The target is the bacterial lineage-specific thermal regulator protein.

Target sequence: MAKSPAPALLQGTLDLLILHALQRGSLHGYAIAQTIHLLSDEVLRVEEGSLYPALYRLELDGAIAATWGLSENNRKAKYYELTRHGRRVLAAQHDTWTRLSMAVGRVLANQP

Starting antibody Fv: VH: QVQLQESGPGLVKPSQTLSLTCSFSGFSLNSSYVEVGWIRQPSGKGLEWLASIDGEDVKQYNPSLKSRLTISKDTSKNQVSLKITSVTAADTAVYFCARFYDLGYDYWGQGTLVTVSS VL: DIQMTQSTSSLSASVGDRVTITCRASQRISKYLAWYQQKPGKAVKLLIYYADRLQSGVPSRFSGSGSGTDYTLTISSLQQEDFATYFCQQVYLLTDTFGQGTKLEIK

All structures and binding changes described here are computed predictions, not laboratory measurements.

The first trial, L:Y92H, is expected to leave the complex about as strong as it was. (H: and L: mark the antibody's heavy and light chains, each numbered sequentially; target residues have no prefix.) In CDR-L3, the tyrosine rests against A65 and T83 while its backbone hydrogen-bonds to that of R84. Histidine gives up A65 but keeps the rest, which appears to be enough. The starting design remains the current lead.

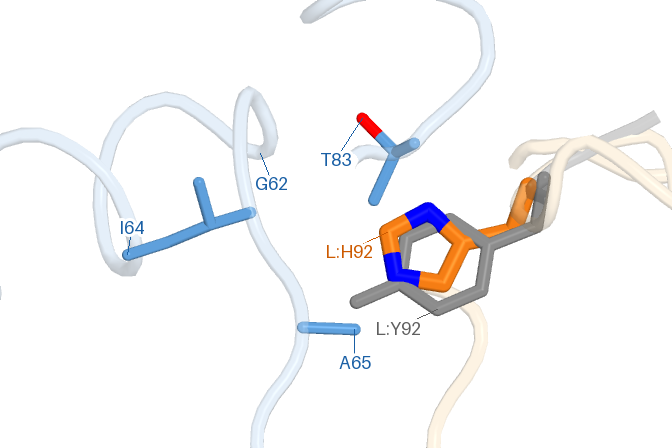
L:Y92H beside G62, I64, A65 and T83, with the old side chain in gray, the new one in orange and target residues in blue. Each close-up shows one of several predicted models, with close polar atoms joined by dashes; the text counts only contacts that most of the models share.

H:F100W, placed in the current lead, shifts predicted binding unfavorably. The CDR-H3 phenylalanine lies against R84, and an aromatic face is a good partner for arginine's flat guanidinium group. Tryptophan may be too bulky for the space, though the variant cannot be placed reliably enough to tell.

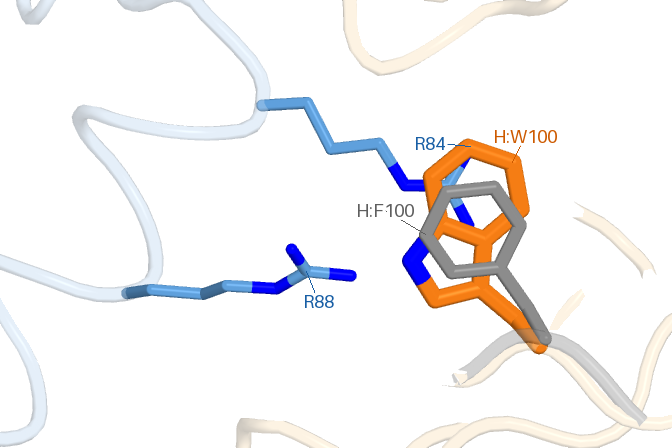
H:F100W near R84 and R88, with the variant laid onto the earlier design's pose.

With H:S32P and H:E56H together, the modelled grip on the target is about the same as before. The CDR-H1 serine only grazes R88 and A91, and proline makes no lasting contact. In CDR-H2, histidine trades the glutamate's faint touch on A91 for one on D95. H:Q60 gains a hydrogen bond to the Q23 backbone, but with no net benefit, neither substitution is kept.

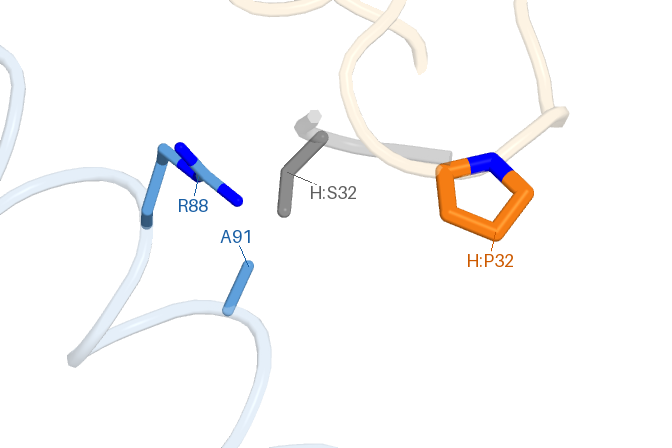
H:S32P alongside R88 and A91.

Against the current lead, the variant carrying L:Y92S and L:L93S ranks far lower for predicted binding. These CDR-L3 neighbors normally cover A65, T83 and E81. Serines are probably too small to fill that surface, but the variant's pose is uncertain, and the loss cannot be assigned to either substitution alone.

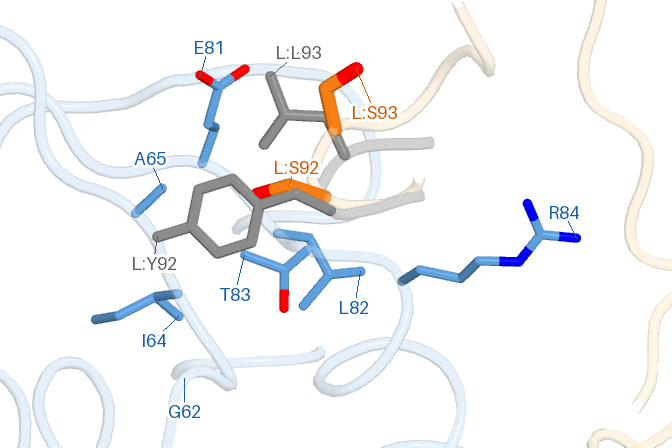
L:Y92S and L:L93S laid onto the earlier design's pose, near A65, E81, T83 and R84.

The modelled interface of H:Y33Q is likely on a par with that of the current lead. The CDR-H1 tyrosine leans on R88, whereas glutamine finds no steady partner, and H:V58 also loses its contact with R87. The contacts do not explain why this costs so little, but the ring seems dispensable. The lead keeps its tyrosine.

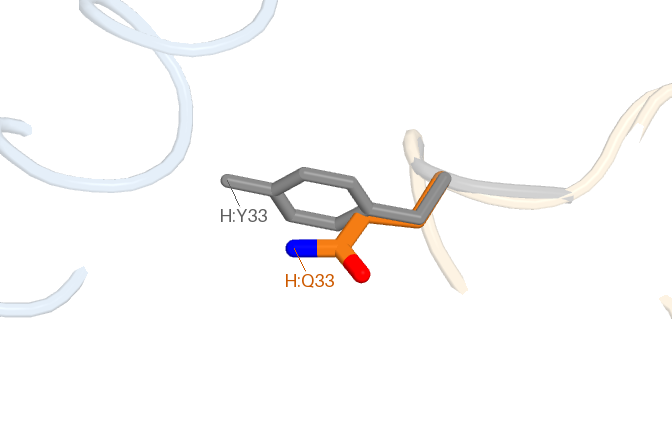
H:Y33Q with the old binder laid onto the new pose and no target residue close enough to be drawn.

At the same position, H:Y33G is expected to weaken the complex greatly. No dependable pose emerges, and lost contact with R88 is an unlikely full explanation, since glutamine loses it too. Glycine removes the side chain entirely and frees the backbone, so it may unsettle the shape of the loop.

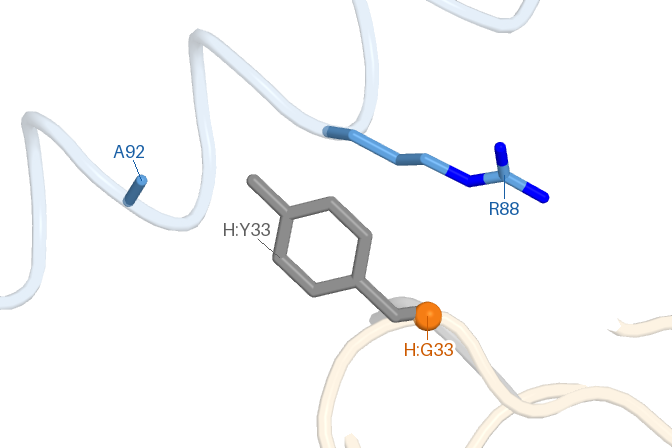
H:Y33G laid onto the earlier design's pose, near R88 and A92.

Putting H:V58Y into the current lead shifts predicted binding favorably. Valine at this CDR-H2 position touches only R87. Tyrosine keeps that contact and reaches on to Q23, lying against it and hydrogen-bonding to its backbone. Nearby, R87 gains a salt bridge with H:E56 and loses one with H:E35. A longer side chain with a polar tip plausibly suits this spot because it can span both target residues. This variant becomes the current lead.

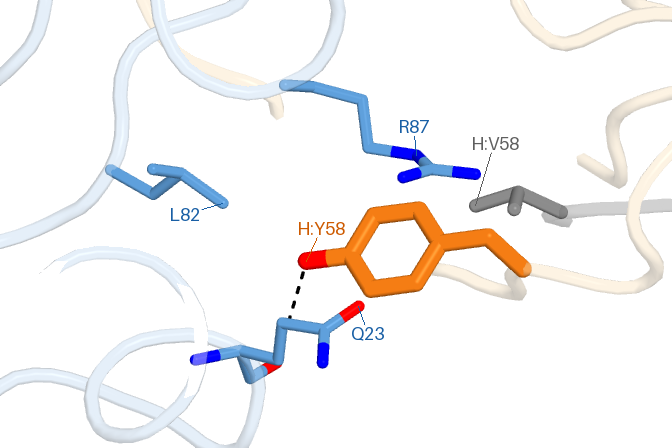
H:V58Y with Q23, L82 and R87.

The predicted grip of the variant combining H:E35Y and H:D54W is far looser than before. In the current lead, H:E35 of CDR-H1 forms salt bridges with R84 and R88, and H:D54 of CDR-H2 forms one with R87. Large neutral rings cannot replace those charge pairs and may also crowd the site. Where they would sit is unclear, as is each one's share of the damage.

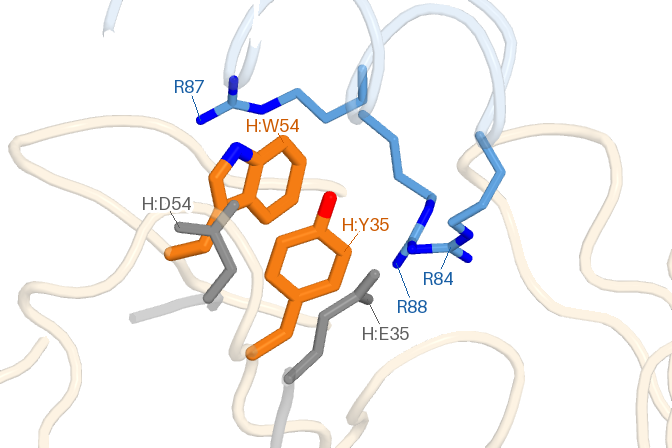
H:E35Y and H:D54W with R84, R87 and R88.

Compared with the current lead, H:Y33R plus H:E56D ranks lower for computed binding. Arginine gives up the tyrosine's contact with R88, instead touching G62 and hydrogen-bonding to the L60 backbone. Aspartate, one methylene shorter than glutamate, no longer pairs with R87. Either the lost salt bridge or an added positive charge near the target's arginines could be responsible.

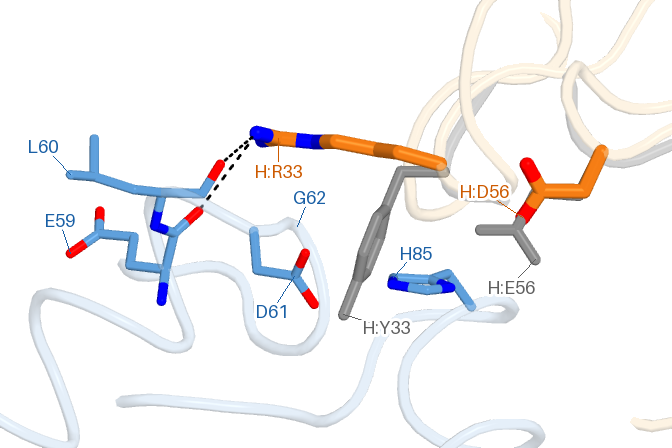
H:Y33R and H:E56D with E59, L60, D61, G62 and H85, the old binder laid onto the new pose.

For L:S30R, the modelled interface is likely better than that of the current lead. Serine at this CDR-L1 position has no stable contact with the target. Arginine extends to G62 and donates a hydrogen bond to the L60 backbone. These are the same contacts that H:R33 makes in the previous trial, but here they come without giving up an existing one, which may explain the difference. L:S30R joins H:V58Y in the current lead.

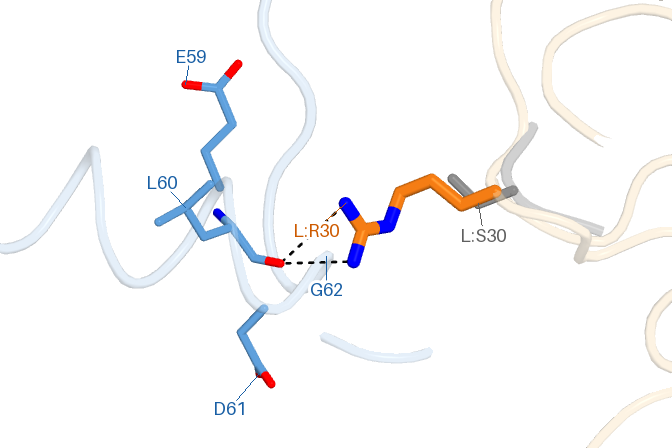
L:S30R with E59, L60, D61 and G62.

Together, H:Y105E and L:Y92Q are expected to weaken the complex substantially. The CDR-H3 tyrosine only brushes R84, and glutamate forms no steady contact despite its complementary charge. On the light chain, glutamine keeps T83 and the backbone bond to R84 but loses A65, while L:L94 slips off L82. Histidine at L:92 loses A65 harmlessly, so that contact alone hardly accounts for the drop. One or both rings may help support the loops.

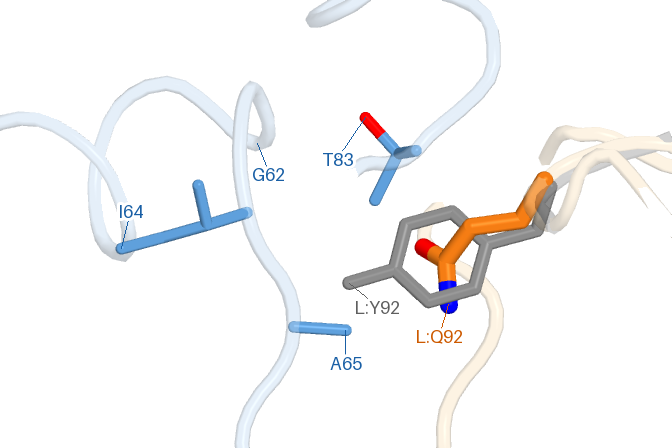
L:Y92Q with G62, I64, A65 and T83.

H:D102S and H:Y105P, introduced into the current lead, move predicted binding in an unfavorable direction. The CDR-H3 aspartate holds R88 through a salt bridge and a backbone hydrogen bond, whereas serine scarcely reaches it. Proline loses the tyrosine's light touch on R84, and L:L94 loses contact with R87. The missing charge pair is a plausible cause, although proline could also distort the loop.

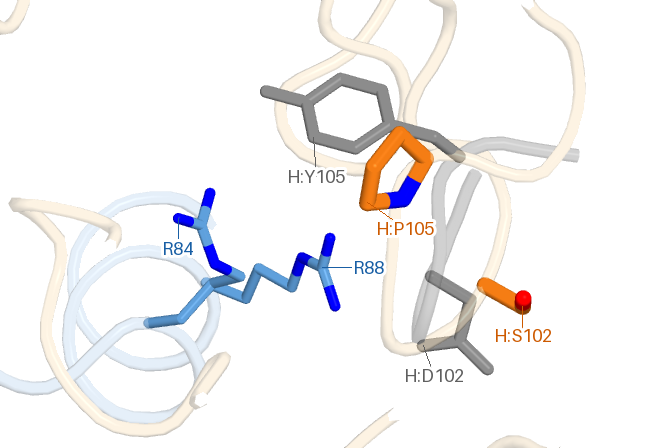
H:D102S and H:Y105P with R84 and R88.

With L:R30H and L:L94D, the modelled grip is much looser than before. Histidine loses the arginine's contacts with L60 and G62. In CDR-L3, the leucine nestles among L82, T83, R84 and R87, and aspartate replaces all of that with a salt bridge to R87. Meanwhile H:E56 loses its own bridge to R87, and H:Y58 lets go of Q23. The new charge pair seems to displace an existing one rather than add to it.

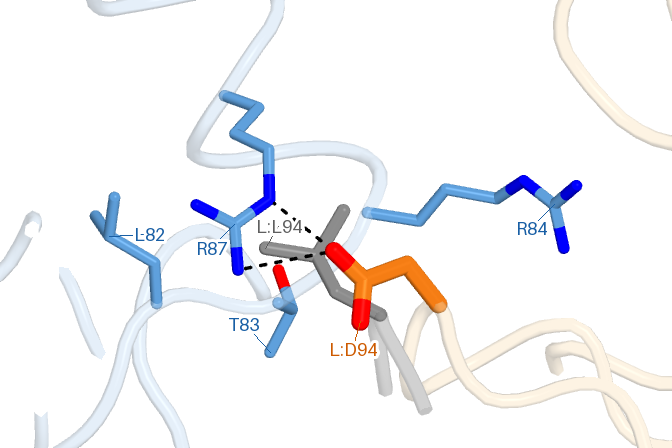
L:L94D with L82, T83, R84 and R87.

Set against the current lead, L:L94N alone ranks lower for predicted binding. Asparagine stays against R84 and hydrogen-bonds to R87 and the L82 backbone, while R87 switches its salt bridge from H:E56 to H:E35. The leucine's broader nonpolar packing appears to be worth more than these new bonds, perhaps because a polar side chain must shed water to make them.

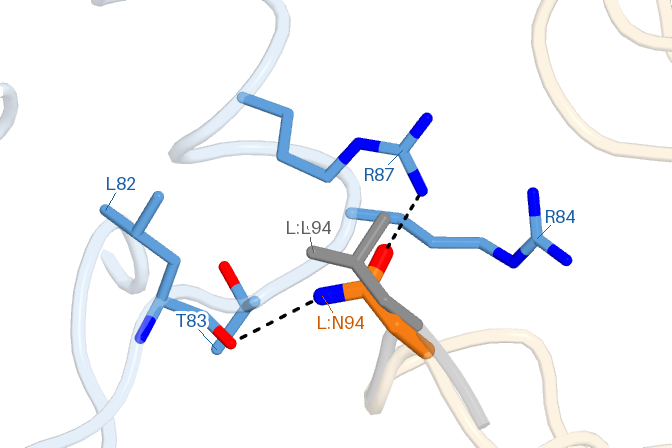
L:L94N with L82, T83, R84 and R87.

The computed interface for H:S32A with L:Y92F is likely better than that of the current lead. By this point H:S32 makes a backbone hydrogen bond to R88, whereas alanine only skims R87, R88 and A91. Phenylalanine preserves the tyrosine's contacts with A65, T83 and R84, suggesting that the hydroxyl is unnecessary. The contacts do not explain the gain, and neither substitution can take the credit alone. Both are carried forward.

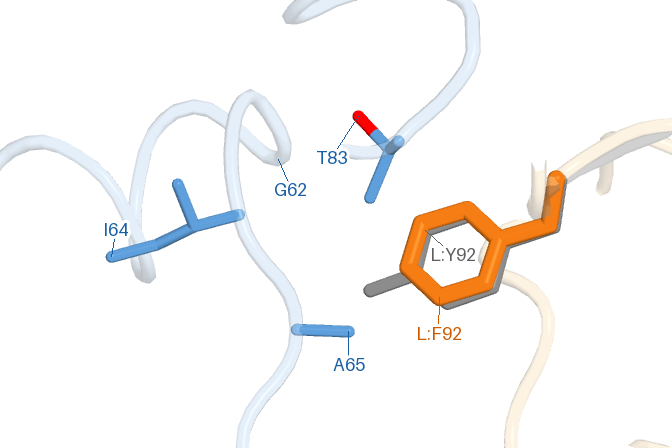
L:Y92F with G62, I64, A65 and T83.

The best design of the series therefore carries H:S32A, H:V58Y, L:S30R and L:Y92F. It ranks far above the start for predicted binding, and its interface is modelled with moderate confidence.

Final design: VH: QVQLQESGPGLVKPSQTLSLTCSFSGFSLNSAYVEVGWIRQPSGKGLEWLASIDGEDYKQYNPSLKSRLTISKDTSKNQVSLKITSVTAADTAVYFCARFYDLGYDYWGQGTLVTVSS VL: DIQMTQSTSSLSASVGDRVTITCRASQRIRKYLAWYQQKPGKAVKLLIYYADRLQSGVPSRFSGSGSGTDYTLTISSLQQEDFATYFCQQVFLLTDTFGQGTKLEIK

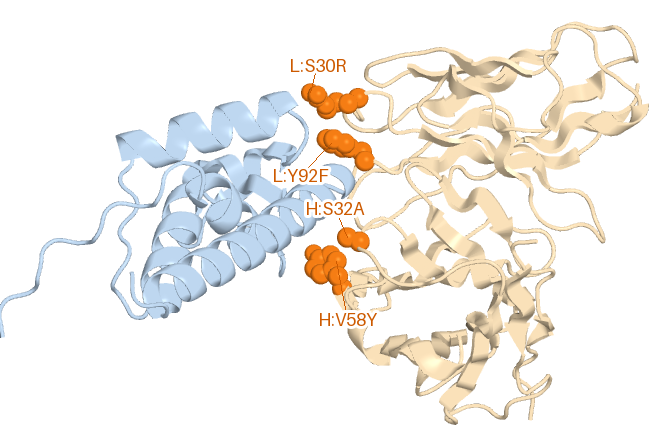
The whole final complex, with the target in pale blue, the binder in pale orange and the side chains that differ from the start as orange spheres.

The predictions favor a binder that meets the target's helical arginines, R84, R87 and R88, with both negative charge and packing. Acidic side chains at H:35, H:54, H:56, H:102 and L:96 supply the salt bridges, while H:F100, H:Y58 and H:Y33 lie against the arginines, although glutamine is tolerated at H:33. Beside this patch, the favored CDR-L3 has a ring at L:92 over A65 and T83, a backbone hydrogen bond to R84, and leucines at L:93 and L:94. Long side chains that reach the target's backbone are predicted to help further: tyrosine at H:58 for Q23, and arginine at L:30 for L60.

The predictions argue against glycine at H:33, tryptophan at H:100 and polar replacements for L:L94. With less certainty about individual positions, they also disfavor removing or shortening the salt-bridging acids and shrinking L:92 and L:93 to serine. On this surface, a new polar contact is most likely to pay off when the existing packing and charge pairing are largely preserved.